A nanobody against a Streptomyces DUF4873 protein

The target was a DUF4873 domain-containing protein from Streptomyces, and the sequence used may be just one domain of it. The site combined a helical stretch, bearing an exposed phenylalanine, with a neighbouring, largely polar loop.

Target sequence: MTSRYEGDAVLMAGRLQIPVEAHLVTVDPDGWRGSLRGVPTSRVFDLHDSDVLRLSMPDGQVRQVHMEQASHAHESEFTVVPVSGDGPPPFS

Starting nanobody: EVQLVESGGGLVQPGRSLTLSCAASGFTFSNSLAGWYRQAPGKQRELVAAISGGYTYYADSVKGRFTISRDNAKNSIYLQMNSLRPEDTALYYCAALDESTPILYWGQGTQVTVSS

The two are predicted to dock like this:
């Protein structure tokens, strides 16, 4: 069964908290992936410099995320960050 | 092996100009997000300027005084610093993201000191 989430979330890198629009889907048999939209391009170095990234959902659920390789250049004020997570998704 | 080597720092009087350079080997700036950070003693490191494709970014504290640029033929980025102030005193670092790995690389820094 596949579920999706499209909505607000907060991307956290240490003390840095970035409001994002998360577009996520479950991946069988376990895991989830998607994209985080509205990330300021000026924050991309900080995201890559962080040891651990977390995604916080409006309902209080928090999960570790990993940035995936992107084919898109960082050519505008905002960028889309592809992400993945292992295990239970932060949505249902 | 990727190396980023900064140069062009020094001691200058307020109001003067400096140009910082960052030359890369083992890495190509033309397809990357690259930029300049600075860190003053006792302060957090801050992004000063960044460049990616046709997009540029400047911190509010340097807008109108600093200009970032890229020269693909020399595989280098530059920071032109005009109207320097004592508060610009810091160690300046080159940073670049290899988007294919993705690995963030740092140079070792070049000192800029603005004092009368």
């Amino acid at each position: 069964m596949t579920s999706r989430y499209e909505g607000d979330a907060v991307l956290m890198a240490g003390r840095l908290q970035i409001p994002v629009e998360a577009h996520l889907v479950t991946v069988d048999p376990d895991g989830w992936r998607g994209s985080l939209r509205g990330v300021p391009t000026s924050r991309v170095f900080d995201l890559h410099d962080s040891d651990v990234l977390r995604l916080s959902m409006p309902d209080g659920q928090v999960r570790q995320v990993h940035m995936e390789q992107a084919s898109h250049a960082h050519e505008s004020e905002f960028t889309v960050v592809p992400v993945s997570g292992d295990g239970p998704p932060p949505f249902s | 092996e990727v190396q980023l080597v900064e140069s062009g720092g020094g001691l200058v009087q307020p109001g003067r100009s400096l140009t910082l350079s960052c030359a890369a080997s083992g890495f190509t700036f033309s397809n990357s997000l690259a930029g300049w950070y600075r860190q003053a003693p006792g302060k957090q490191r801050e992004l000063v300027a960044a460049i990616s494709g046709g997009y540029t970014y400047y911190a509010d504290s340097v807008k109108g005084r600093f200009t970032i640029s890229r020269d693909n033929a020399k595989n280098s980025i530059y920071l032109q610093m005009n109207s320097l102030r004592p508060e610009d005193t810091a160690l300046y670092y080159c940073a670049a993201l290899d988007e294919s790995t993705p690995i963030l690389y740092w140079g070792q820094g070049t000192q800029v000191t603005v004092s009368s």

Numbering is sequential along each chain and follows no antibody scheme. The structures and binding effects described here, however plausible, were computed and never measured.

On the target, the helical part ran from Thr41 to Asp49 and the loop from Glu68 to Glu77. The nanobody's framework and CDR1 lay mostly against the helical part, while CDR2 and CDR3 reached both. This design was the first baseline, and each variant was made from the best design so far.

The binder was first modified by changing tyrosine 55 to phenylalanine and leucine 97 to asparagine, and its predicted affinity fell sharply. In CDR2, Tyr55 had rested against the target's Thr41, Glu75, Ser76 and Glu77, while Leu97 in CDR3 had met target His48. One substitution removed a hydroxyl and the other made a hydrophobic contact polar, but with no reliable pose for the variant, neither could be singled out.

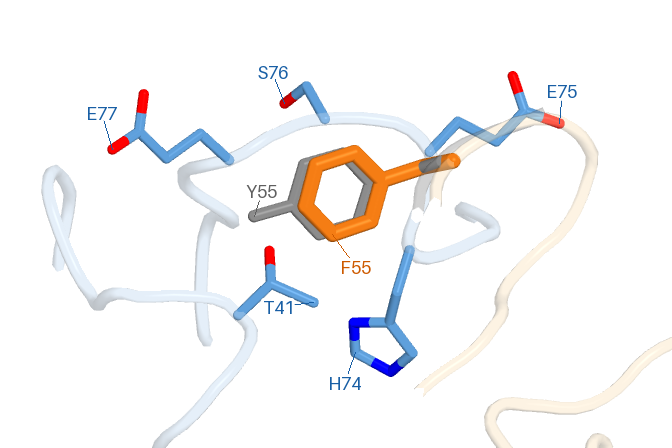
Tyrosine 55 to phenylalanine, overlaid on the earlier pose, with the old side chain gray, the new one orange, and target Thr41 and His74 to Glu77 blue. Throughout, dashed lines are the polar contacts of just the one model drawn; the text follows the consensus of the predictions, so the two can differ.

With proline 102 to asparagine, predicted binding went up. This CDR3 residue kept its packing against target His48 and added a hydrogen bond to the backbone of target Glu68. An amide can donate such a bond and proline cannot, which probably explained the gain. Asn102 joined the baseline.

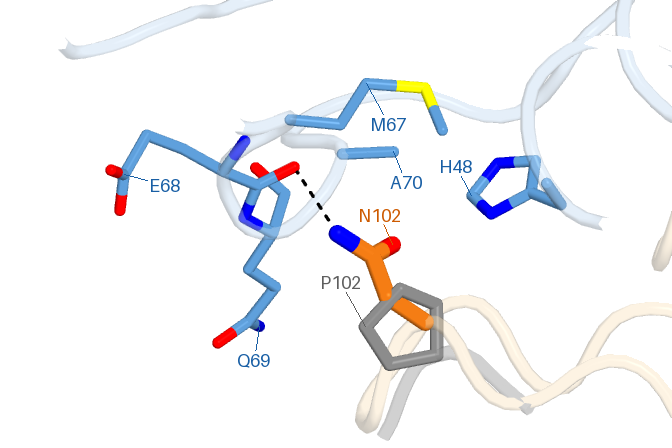
Proline 102 to asparagine, with target His48 and Met67 to Ala70.

The likely effect of glycine 53 to alanine and glycine 54 to aspartate was that binding became neither stronger nor weaker. These CDR2 positions only grazed the target around His74 and Glu75, before and after. Binder Asn102 picked up packing against target Gln69 without evident benefit, and both glycines were kept.

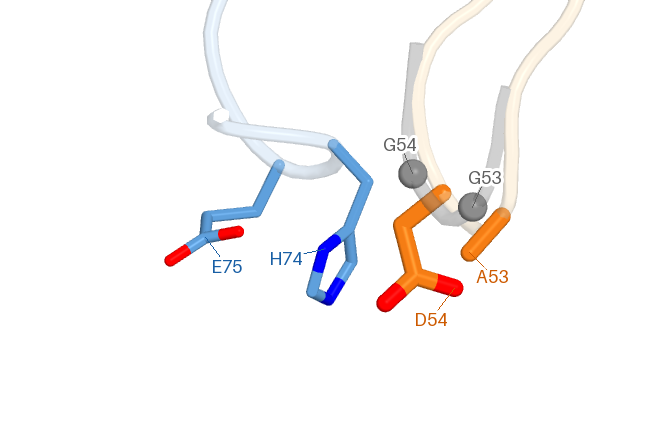
Glycine 53 to alanine and glycine 54 to aspartate, with target His74 and Glu75.

Changing tyrosine 55 to tryptophan and glutamate 99 to tyrosine raised the predicted affinity. Trp55 laid a larger ring on the same target residues as before. In CDR3, Glu99 had packed against and hydrogen-bonded to target His74. Tyr99 covered both Ala73 and His74 of the target, bonded to the His74 backbone, and used its own backbone to bond to target Gln69.

Elsewhere, framework Arg45 gained a salt bridge to target Asp46, framework Trp106 settled against target Asp49, and binder Asn102 shifted its packing from the target's His48 to Gln69. Broader aromatic surfaces may have seated the whole nanobody better, although the two contributions were not separated. Both substitutions were carried forward.

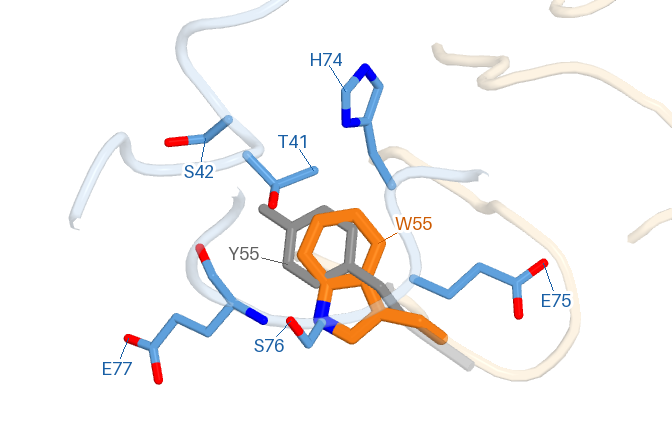
Tyrosine 55 to tryptophan, with target Thr41, Ser42 and His74 to Glu77.

As for tyrosine 57 to threonine with leucine 97 to asparagine, computed binding dropped steeply. Tyr57 in CDR2 had leaned on target Ser42, and binder Leu97 on target His48. The shorter, polar replacements gave no convincing complex. Asn97 had now appeared in two large losses, which made it a suspect without proving the case.

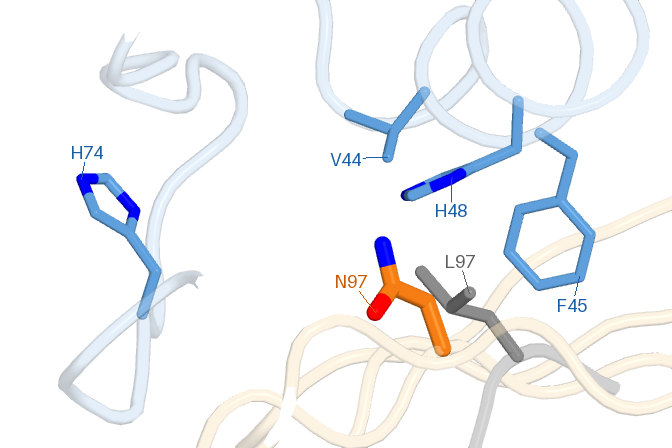
Leucine 97 to asparagine, with target Val44, Phe45, His48 and His74.

The expected effect of glycine 53 to serine and tyrosine 99 to glutamate was much weaker binding. No dependable pose emerged. Binder Gly53 had only brushed target Glu75, so I would suspect the loss of the ring that covered target Ala73 and His74. Glutamate had been workable here in the starting design, however, so the serine or the changed surroundings may also have mattered.

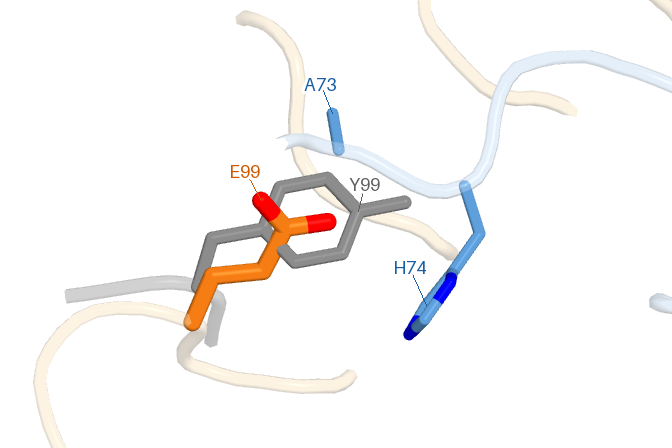
Tyrosine 99 to glutamate, overlaid on the earlier pose, with target Ala73 and His74.

When the binder was altered by glycine 53 to histidine and tryptophan 55 to leucine, its modelled affinity fell a long way. The variant could not be placed with confidence. Leucine lacks the flat face that tryptophan had presented to target Thr41 and Glu75 to Glu77, and histidine may have crowded CDR2. Either could have accounted for the loss.

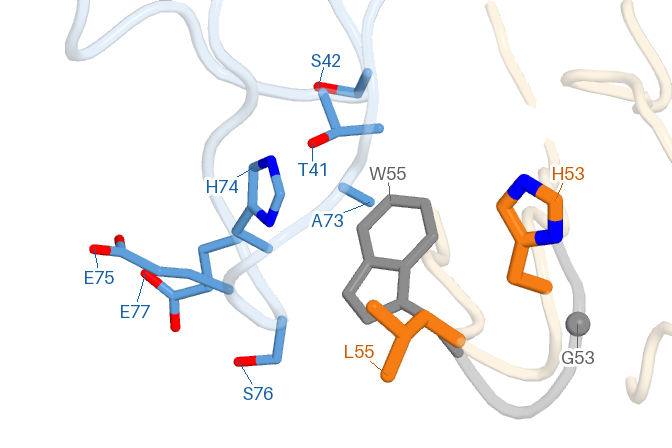
Tryptophan 55 to leucine and glycine 53 to histidine, with target Thr41, Ser42 and Ala73 to Glu77.

With tyrosine 99 to aspartate and leucine 104 to tyrosine, predicted binding went far down. Leu104 in CDR3 had nestled among the target's Phe45, His48 and Asp49, where tyrosine may have been too bulky. Aspartate at 99 meanwhile put a short acid in place of a ring, next to an already acidic target loop. Without a trustworthy pose, both explanations remained conjecture.

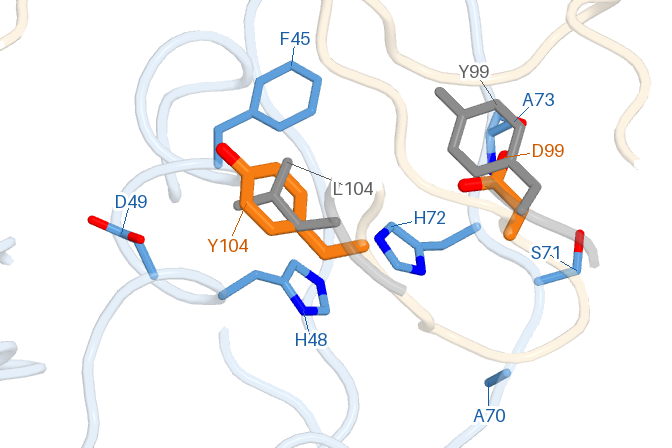
Tyrosine 99 to aspartate and leucine 104 to tyrosine, with target Phe45, His48, Asp49 and Ala70 to Ala73.

The computed effect of tryptophan 55 to asparagine and alanine 95 to leucine was far weaker binding. Ala95, at the base of CDR3, had sat directly against target Phe45, perhaps with little room for more than a methyl group. The variant also gave up the large ring at binder position 55, and it found no well-defined binding mode.

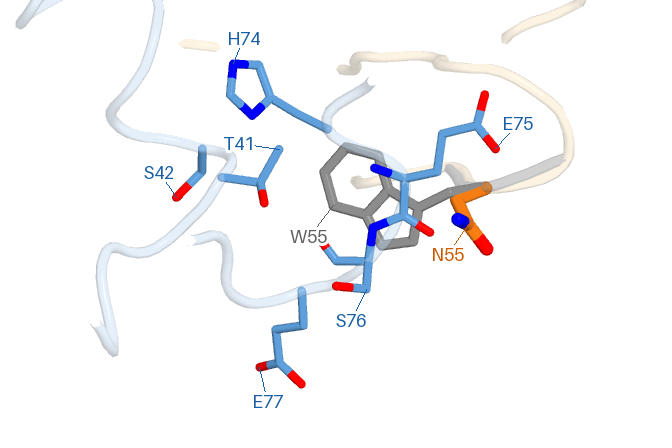
Tryptophan 55 to asparagine, overlaid on the earlier pose, with target Thr41, Ser42 and His74 to Glu77.

The binder was next modified by threonine 56 to isoleucine and serine 100 to alanine, and its predicted affinity rose. Position 56 in CDR2 made no persistent target contact in either form. Position 100 in CDR3 bonded to target Gln69 through its backbone, so the bond survived removal of the hydroxyl. The contacts did not explain the gain, and both substitutions entered the baseline.

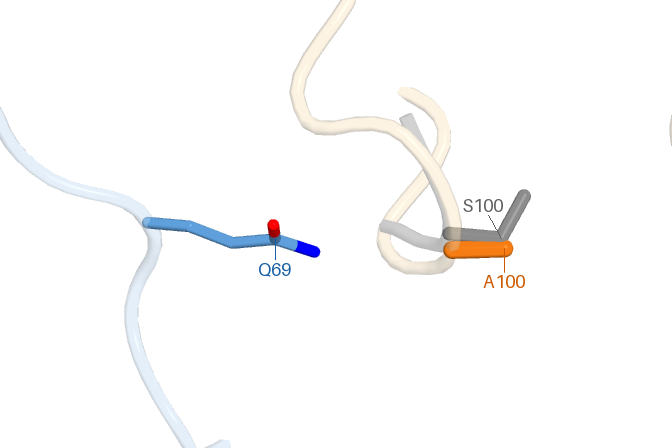
Serine 100 to alanine, with target Gln69.

For serine 52 to alanine with alanine 100 to proline, modelled binding went down. Binder Pro100 preserved the backbone bond to target Gln69. In CDR2, however, Ser52 had hydrogen-bonded to the backbone of target His74, whereas Ala52 merely packed against target Glu75. The lost bond seemed the likelier cause, though stiffening by proline could not be excluded.

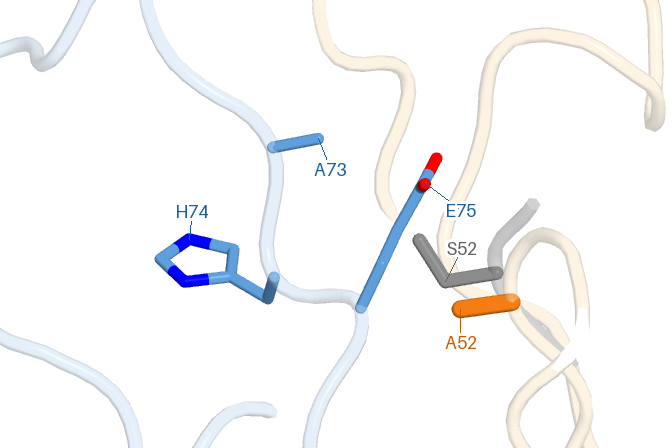
Serine 52 to alanine, with target Ala73, His74 and Glu75.

Leucine 33 to asparagine together with tyrosine 99 to leucine was expected to weaken binding greatly. Leu33 in CDR1 had covered the target's Thr41, Val44 and Phe45, a mostly nonpolar patch that would offer an amide little in return for shedding water. Leu99 stayed hydrophobic but lacked the ring and hydroxyl. No credible pose was available to show which mattered more.

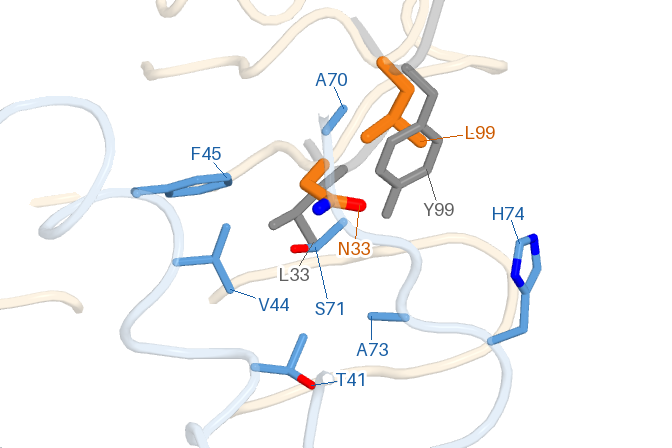
Leucine 33 to asparagine and tyrosine 99 to leucine, with target Thr41, Val44, Phe45, Ala70, Ser71, Ala73 and His74.

Changing tyrosine 99 to arginine, on its own, lowered the predicted affinity sharply. Arginine only skimmed the target's Gln69, His72 and Ala73, giving up the tyrosine's packing and hydrogen bonds. New contacts from binder Leu33 and Ser52 to target His74, and from binder Asn102 to target His48, did not compensate. This variant isolated position 99 and suggested that the loop suited a hydrogen-bonding ring better than a flexible, charged chain.

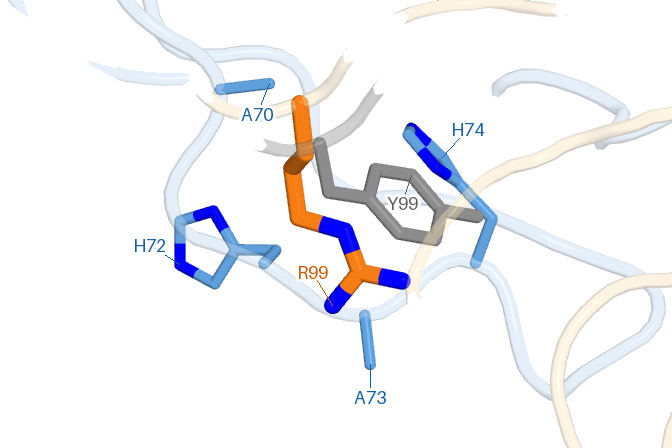
Tyrosine 99 to arginine, with target Ala70, His72, Ala73 and His74.

With glycine 54 to serine, predicted binding stayed about where it was. Neither residue made lasting contact with the target, in keeping with the earlier tolerance of aspartate at this CDR2 position. The baseline retained glycine.

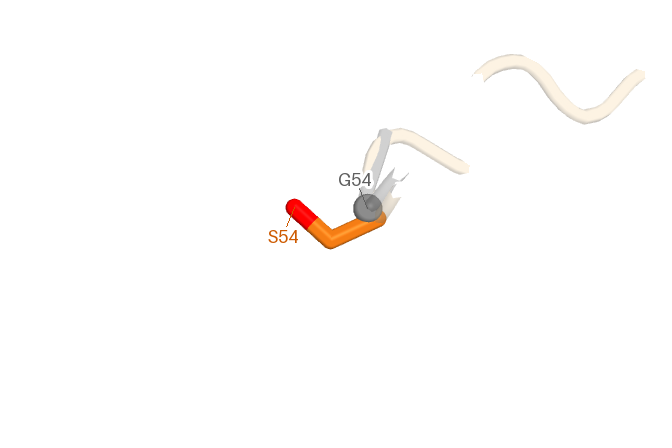
Glycine 54 to serine, with no target residue near enough to be drawn.

The modelled effect of leucine 97 to threonine was much weaker binding. Thr97 still touched target His48 and also reached target Phe45. Binder Trp55 even gained contact with target Ser42, and binder Tyr99 with target Ala70 and His72. The framework, however, lost the Tyr37 hydrogen bond and Arg45 salt bridge to target Asp46, along with the packing of Trp106 against target Asp49. My reading was that the shorter, branched side chain let the nanobody settle differently, at the expense of its hold on these aspartates.

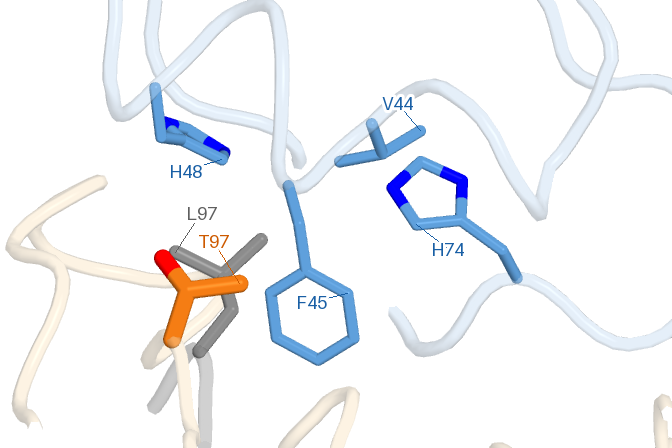
Leucine 97 to threonine, with target Val44, Phe45, His48 and His74.

The binder was then changed by alanine 50 to tyrosine and leucine 97 to histidine, and its computed affinity fell steeply. Ala50 in CDR2 had lain just within reach of target Phe45, where a large ring might clash, and histidine replaced the aliphatic surface against target His48. The pose was too uncertain to interpret, but the result fitted a preference for leucine at 97.

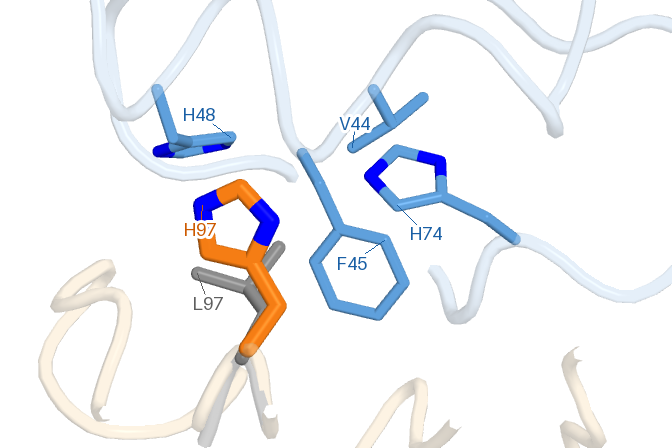
Leucine 97 to histidine, overlaid on the earlier pose, with target Val44, Phe45, His48 and His74.

As for alanine 34 to glycine with tyrosine 57 to arginine, predicted binding dropped heavily. Position 34 in CDR1 still grazed target Phe45, Arg57 still met target Ser42, and binder Trp55 added contacts with target Ser42 and Glu77. Yet framework Arg45 lost its salt bridge to target Asp46, and framework Leu47 came away from target Phe45. A looser hold on the helical part was again a plausible cause, though either substitution could have produced it.

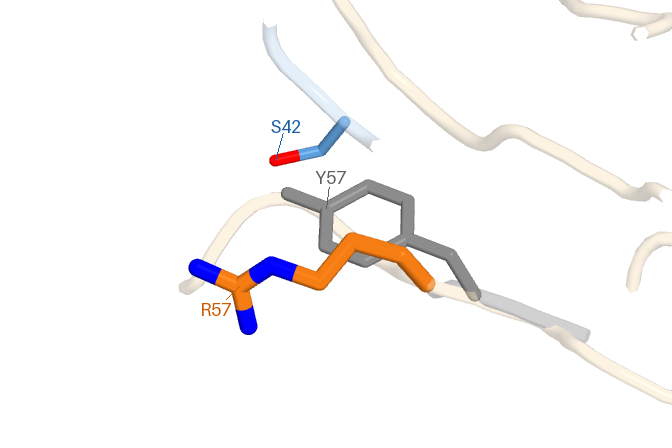
Tyrosine 57 to arginine, with target Ser42.

The best design overall therefore carried tyrosine 55 to tryptophan, threonine 56 to isoleucine, glutamate 99 to tyrosine, serine 100 to alanine and proline 102 to asparagine. It was predicted to bind far better than the start, with a confidently modelled interface.

Final nanobody: EVQLVESGGGLVQPGRSLTLSCAASGFTFSNSLAGWYRQAPGKQRELVAAISGGWIYYADSVKGRFTISRDNAKNSIYLQMNSLRPEDTALYYCAALDYATNILYWGQGTQVTVSS

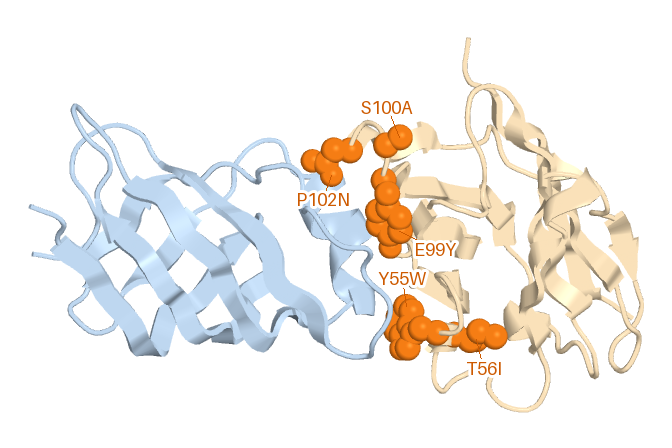
The whole final complex, with the target pale blue, the binder pale orange, and the side chains that differ from the start as orange spheres.

Against this target's helical stretch, the predictions favored a hydrophobic cradle for Phe45 and His48, built from the binder's Leu33, Tyr37, Leu47, Ala95, Leu97 and Leu104, with binder Tyr57 beside target Ser42. The target's Asp46 and Asp49 were best served by a positive charge and hydrogen-bond donors, supplied by framework Arg45, Tyr37 and Trp106. Along the target loop, the predictions favored large aromatics, with tyrosine at binder position 99 and, less directly shown, tryptophan at 55. They also favored small polar side chains at binder positions 52 and 102, while 100 worked through its backbone and 54 tolerated change.

The clearest things to avoid were threonine in place of the binder's Leu97 and arginine in place of its Tyr99. Paired substitutions also cautioned against other polar residues at 97, non-aromatic residues at 55, 57 or 99, and extra bulk around target Phe45. In these models, added contacts on the target loop did not make up for a loosened framework grip on the helical stretch.